# A minibinder against a Pirellulaceae carboxypeptidase regulatory-like domain-containing protein

Target sequence: MRYYSIVALLGLVALTGCGADTKSGEVKVQGTVSIDGQPVPTGSISFVAVDKSTPTGGGVIKEGNFTGYTMQGEKKVLIVGNKIVGQVKLYDTPDSGMRDKYESIVPPVYNAVQLTPLTVTIDGPRDDLSFELDSKAK

Starting binder, 84 residues: EPYYPIFIDAKDKNGKPIRPILINTDKERSEKELEEIIKKEIEKLRKKGVKDALVFNPGYLVPVPIEKVKKIIFKGGKLKIEYQ

Predicted starting complex, target first:
Amino acid sequence: MRYYSIVALLGLVALTGCGADTKSGEVKVQGTVSIDGQPVPTGSISFVAVDKSTPTGGGVIKEGNFTGYTMQGEKKVLIVGNKIVGQVKLYDTPDSGMRDKYESIVPPVYNAVQLTPLTVTIDGPRDDLSFELDSKAK
Amino acid sequence: EPYYPIFIDAKDKNGKPIRPILINTDKERSEKELEEIIKKEIEKLRKKGVKDALVFNPGYLVPVPIEKVKKIIFKGGKLKIEYQ
Repeated sequence: MRYYSIVALLGLVALTGCGADTKSGEVKVQGTVSIDGQPVPTGSISFVAVDKSTPTGGGVIKEGNFTGYTMQGEKKVLIVGNKIVGQVKLYDTPDSGMRDKYESIVPPVYNAVQLTPLTVTIDGPRDDLSFELDSKAK
Repeated sequence: EPYYPIFIDAKDKNGKPIRPILINTDKERSEKELEEIIKKEIEKLRKKGVKDALVFNPGYLVPVPIEKVKKIIFKGGKLKIEYQ
């Protein structure tokens, strides 16, 4: 995000709005999440500050890929991972529409700040993150 | 107790993904506070013409057909939707 040296117009009355980082230094992060070598179909990834100095960031996982936003710093990483296992009715009537039914596919250890083995340091935008989960993790 | 962020994922009225809404990122909140925040965010999406959302919590995922929602309840760590 320091890619555009628009600061050269600096002293202008309307200098605001020239950077994508006007929201307190949040950076874009991208990568993959797999469990036992298989992409997590649907889920979320969270980046929780180890020192609790910044709000939690994150994004959603789709077909093993995520795009998210987070403050810089050292993070514990939480993963929620789900798969579609069927359909269920919205109402208890014959004419009801349907919705997808989801089940969790990641062990609870990845959902808890105190237990997650996943960490990462975010020191700028990233597009190369990779998290490989173990379905037997405790 | 553990601090659990909640994500609301959706597509705009044209089917284009929007940046997911992230809740419960700066402090632990009561379930009643979370319920009210989720209701408010869902109403914002409705006003923008969004038709469906997915709500992510650790351990589960809840589809929300926005136009069919009668009541939103957050209790026992779970989001429950009562439909039209």

The site on this Pirellulaceae protein is mostly strand surface. The binder's Phe7, Leu22 and Phe56 cover a patch of small target residues, Thr42 to Ser44 and Gly57 to Val60, with salt bridges to the target's Glu26 and Lys62 alongside. The binder also reaches the target's Leu90, Tyr91, Arg99, Tyr102 and Asn111.

All structures and outcomes here are computed, and none has been tested experimentally. Each variant carries one substitution in the parent, the best binder so far.

## 1. Tyrosine 83 to phenylalanine

The binder's Tyr83, in strand 6, rests against the target's Leu90 and Tyr91 and hydrogen bonds to Arg99. The modelled interface holds about level, and the parent stays. Phenylalanine keeps only the target's Tyr91 as the pose shifts, suggesting that the hydroxyl contributes little.

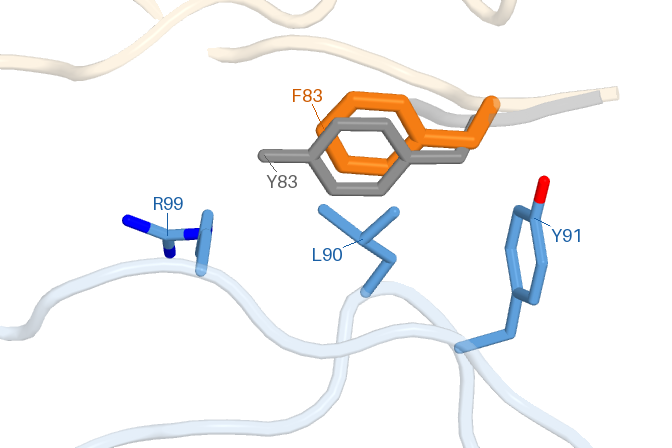
Tyrosine 83 (gray) to phenylalanine (orange), with the target's Leu90, Tyr91 and Arg99 in blue. Here and below, any dashes link polar atoms that lie close in one sampled model; the description keeps to bonds found in a majority of the models.

## 2. Aspartate 9 to phenylalanine

Asp9, in the binder's first strand, touches the target's Val60 and forms a salt bridge with Lys62. The substitution is a predicted loss. The ring settles on the target's Ser44, and the binder shifts, loosening its Phe7 contacts. Hydrophobic bulk apparently cannot replace the charge pair.

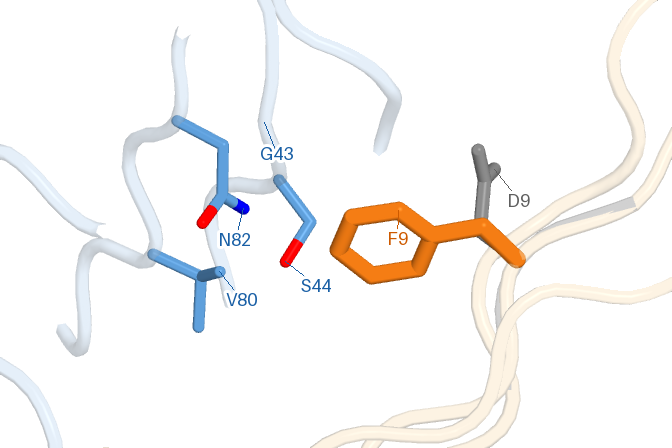
Aspartate 9 to phenylalanine, the parent overlaid on the new pose, with target Gly43, Ser44, Val80 and Asn82.

## 3. Arginine 19 to histidine

From a binder loop, Arg19 pairs with the target's Glu26 and leans on Tyr69. With histidine, the modelled interface deteriorates. The new residue makes no lasting contact, probably because it is shorter and mostly uncharged.

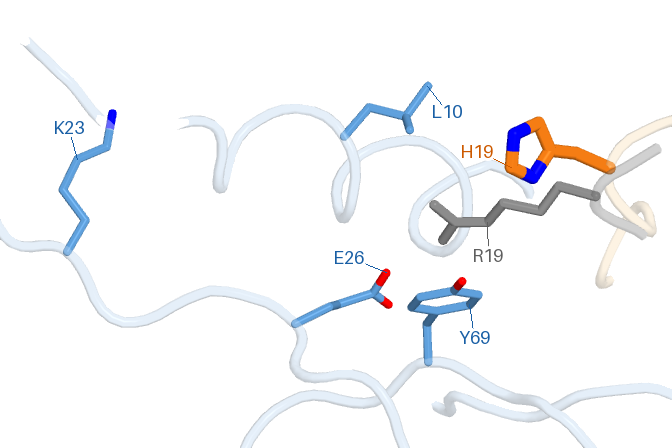
Arginine 19 to histidine, with target Leu10, Lys23, Glu26 and Tyr69.

## 4. Proline 58 to asparagine

The binder's Pro58, in the loop after strand 3, touches the target's Val80 and Asn111. This is a predicted gain, and the variant becomes the parent. Asn58 has no stable partner on the target, but the binder repositions, bringing its Tyr3 against the target's Ser46 and Leu78, with a backbone hydrogen bond to Asn111. The benefit looks indirect, perhaps from freeing a backbone that proline constrains.

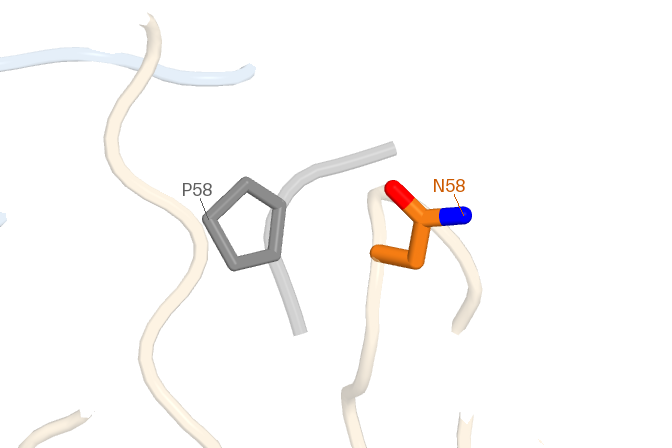
Proline 58 to asparagine, the parent overlaid on the new pose, with no target residue near enough to draw.

## 5. Glutamate 1 to lysine

The binder's N-terminal Glu1 only grazes the target's Asn111, Ala112 and Gln114. Reversing its charge brings a predicted loss. Lysine still brushes the first two, and such faint contacts do not explain the result.

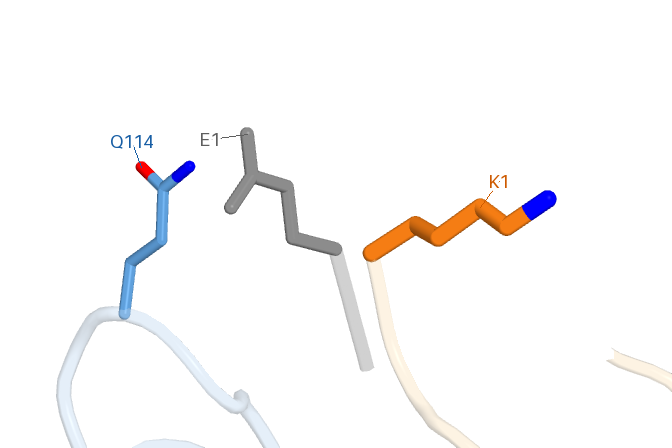
Glutamate 1 to lysine, with target Gln114.

## 6. Leucine 61 to proline

In the parent's strand 4, Leu61 now touches the target's Val60 and makes a backbone hydrogen bond to Tyr102. The prediction is essentially unchanged, so leucine stays. Proline, which has no amide hydrogen, loses the bond but lies against the same tyrosine, while the binder's Phe56 takes over the Val60 contact in a shifted pose. These exchanges may cancel.

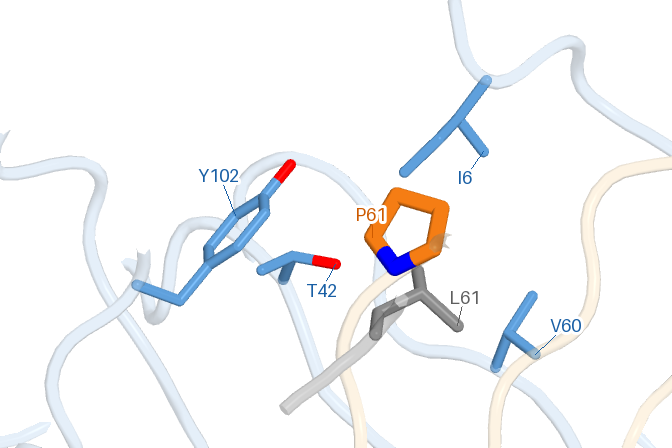
Leucine 61 to proline, with target Ile6, Thr42, Val60 and Tyr102.

## 7. Proline 65 to glycine

Further along binder strand 4, Pro65 sits against the target's Leu90. There is no clear predicted gain or loss, and the parent is kept. Glycine only skims the target's Leu90 and Tyr91. As the binder moves, its Tyr3 loses packing while its Asp52 pairs with the target's Arg99, plausibly an even trade.

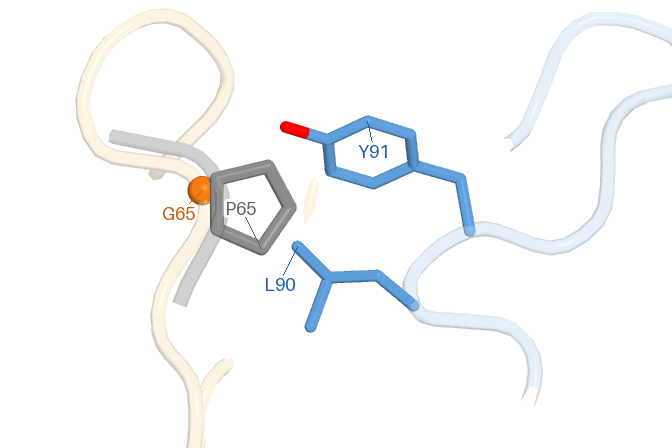
Proline 65 to glycine, the parent overlaid on the new pose, with target Leu90 and Tyr91.

## 8. Proline 20 to leucine

The binder's loop residue Pro20 contacts the target's Tyr69. The predicted loss is large. The variant cannot be placed reliably on the target, so there are no new contacts to read. Proline may be holding this loop in the shape that presents its neighbour Arg19.

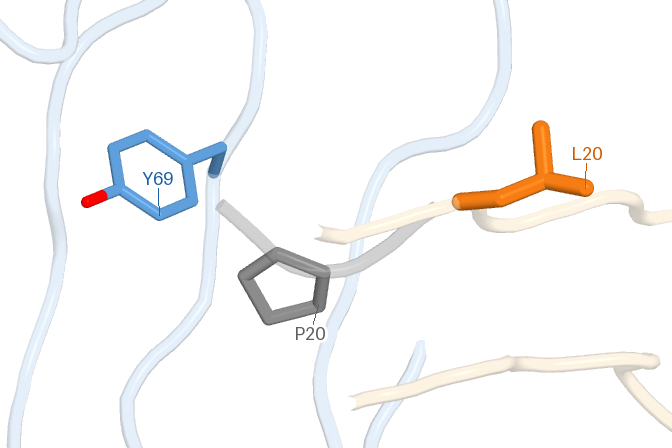
Proline 20 to leucine, the variant overlaid on the parent's pose, with target Tyr69.

## 9. Arginine 19 to tyrosine

In this parent, Arg19 lies along the target's Thr22 and Tyr69 and still pairs with Glu26. The modelled interface deteriorates sharply, leaving no trustworthy binding arrangement. Neither tyrosine nor histidine offers a positive charge on a long arm, which is probably what the target's Glu26 calls for.

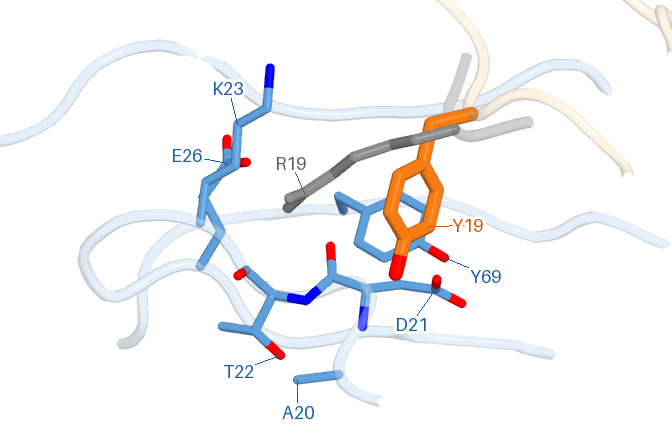
Arginine 19 to tyrosine, overlaid on the parent's pose, with target residues including Thr22, Glu26 and Tyr69.

## 10. Leucine 22 to glutamate

Leu22, in binder strand 2, covers the target's Gly57. The result is a predicted loss. The new carboxylate lies near the target's Glu26, and the binder's Pro20 leaves the target's Tyr69. Charge repulsion and the loss of a nonpolar cover probably both contribute.

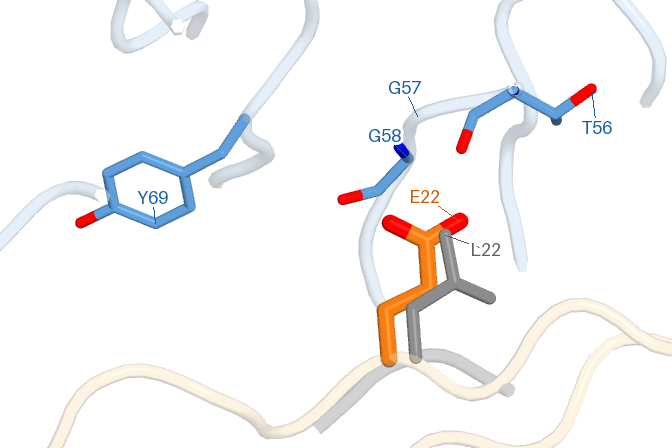
Leucine 22 to glutamate, with target Thr56, Gly57, Gly58 and Tyr69.

## 11. Tyrosine 60 to isoleucine

The binder's Tyr60, in strand 4, lies against the target's Tyr102. The modelled interface fares about the same, and the substitution is not kept. Isoleucine scarcely reaches the target's Val80, Asn82 and Ser104. The pose shifts, with the binder's Tyr4 and Pro5 gaining contacts as Tyr3 loses them, so the ring seems dispensable.

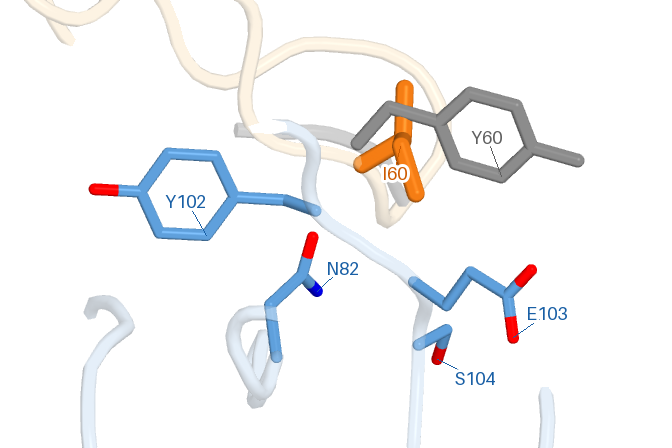
Tyrosine 60 to isoleucine, the parent overlaid on the new pose, with target Asn82, Tyr102, Glu103 and Ser104.

## 12. Asparagine 24 to leucine

Asn24, in a binder loop, hydrogen bonds to the backbone of the target's Thr56. A large predicted loss follows, and the binder's placement becomes uncertain. Leucine is similar in size, but its side chain cannot hydrogen bond, which points to the amide as the important feature.

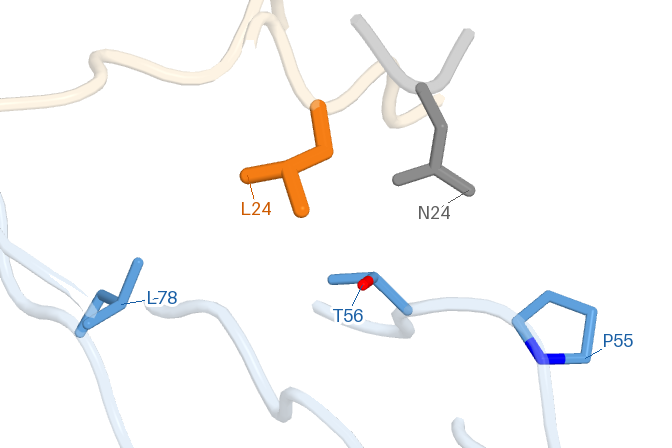
Asparagine 24 to leucine, with target Pro55, Thr56 and Leu78.

## 13. Leucine 61 to alanine

The parent's Leu61 touches the target's Val60, with a backbone hydrogen bond to Tyr102. The modelled interface improves, and this variant becomes the parent. Ala61 nestles against the target's Asn82 and Tyr102 and makes a backbone hydrogen bond to Asn82. In the shifted pose, the binder's Asp9 and Pro20 reach the target's Val60 and the binder's Asp52 pairs with the target's Arg99.

Those distant contacts also arise in variant 7 without benefit, so the local fit is the likelier cause. Alanine may allow a close approach while keeping the ordinary backbone that proline lacks.

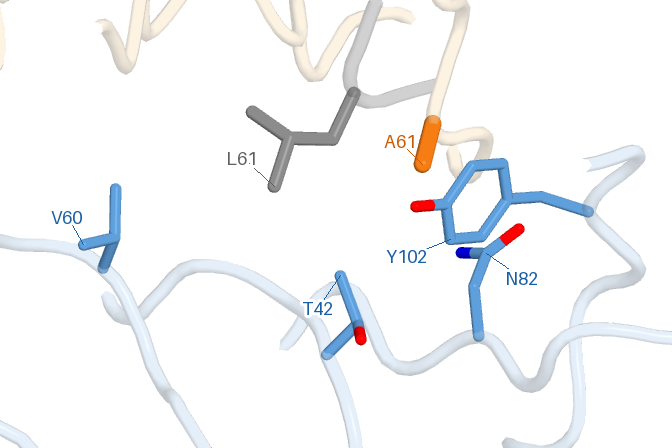
Leucine 61 to alanine, with target Thr42, Val60, Asn82 and Tyr102.

## 14. Phenylalanine 56 to tyrosine

Phe56, in binder strand 3, spans the target's Thr42, Gly43, Ser44 and Val60. Adding a hydroxyl gives a predicted loss. Tyrosine keeps that packing, adds the target's Val80, and hydrogen bonds to Thr42 and the Gly43 backbone. However, the binder's Asn24 and Ala61 lose their hydrogen bonds and Asp52 its salt bridge. Accommodating the hydroxyl seems to cost more elsewhere than it earns locally.

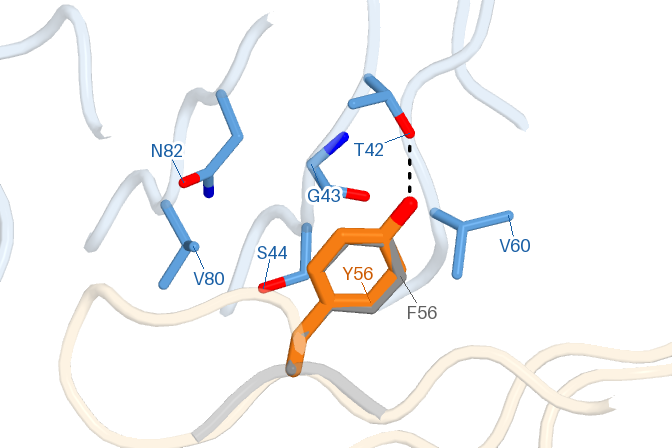
Phenylalanine 56 to tyrosine, with target Thr42, Gly43, Ser44, Val60, Val80 and Asn82.

## 15. Aspartate 9 to threonine

The parent's Asp9 contacts the target's Val60 and pairs with Lys62. Here the modelled interface deteriorates severely. Threonine only brushes the target's Ser44 and Val60, and the binder also loses its Asn24 hydrogen bond and some Phe56 packing. With both a large and a small neutral residue faring worse, the negative charge is probably what matters.

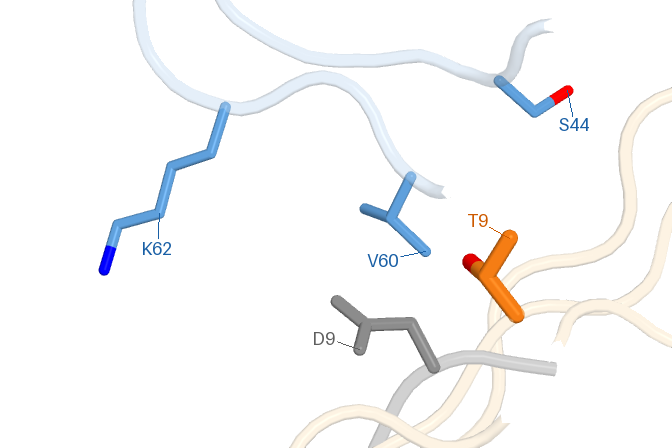
Aspartate 9 to threonine, with target Ser44, Val60 and Lys62.

## 16. Proline 65 to aspartate

The binder's Pro65 now touches the target's Leu90, Tyr91 and Arg99. The substitution yields a predicted gain and is kept. Aspartate stays against the target's Tyr91 and Arg99, adding a hydrogen bond to the first and a salt bridge to the second. Glycine here makes no difference, albeit in an earlier parent, so these polar contacts are a likelier explanation than simply removing proline.

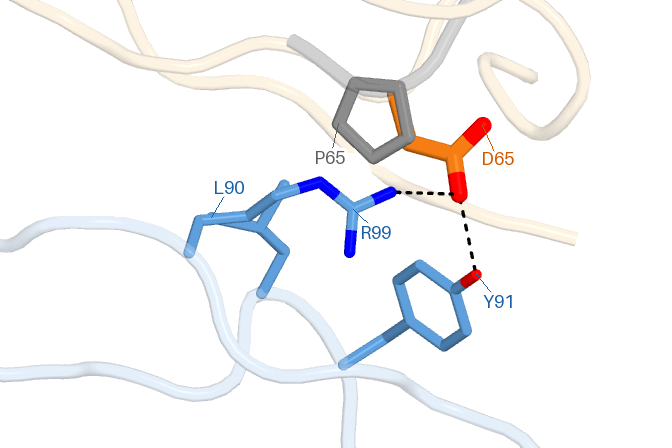
Proline 65 to aspartate, with target Leu90, Tyr91 and Arg99.

## What the target wants from a binder

The best design combines proline 58 to asparagine, leucine 61 to alanine and proline 65 to aspartate. It is a large predicted gain over the start, with a confidently modelled interface.

Final binder sequence: EPYYPIFIDAKDKNGKPIRPILINTDKERSEKELEEIIKKEIEKLRKKGVKDALVFNNGYAVPVDIEKVKKIIFKGGKLKIEYQ

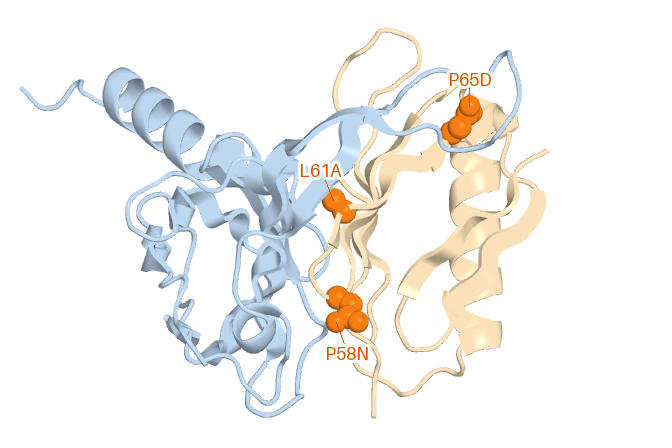
The final complex, target pale blue and binder pale orange, with side chains that differ from the start as orange spheres.

The predictions favor a nonpolar cover over the target's small strand residues, supplied by the binder's Phe7, Leu22 and Phe56, though Phe7 is never varied. Around it they favor matched polar partners: binder Asp9 for target Lys62, binder Arg19 for target Glu26, binder Asn24 for the target's Thr56 backbone, and binder Asp65 for target Tyr91 and Arg99. Alanine suits binder position 61, close to the target's Asn82 and Tyr102. The binder's prolines need judging individually, since proline is preferred to leucine at 20, while asparagine does better at 58. Its tyrosines at 60 and 83 tolerate the replacements tried.

The predictions disfavor neutralizing binder positions 9 or 19, making 24 hydrophobic, placing an acid at 22 and, for unclear reasons, lysine at 1. They also argue against a hydroxyl at 56, where extra local hydrogen bonds come with losses across the rest of the interface.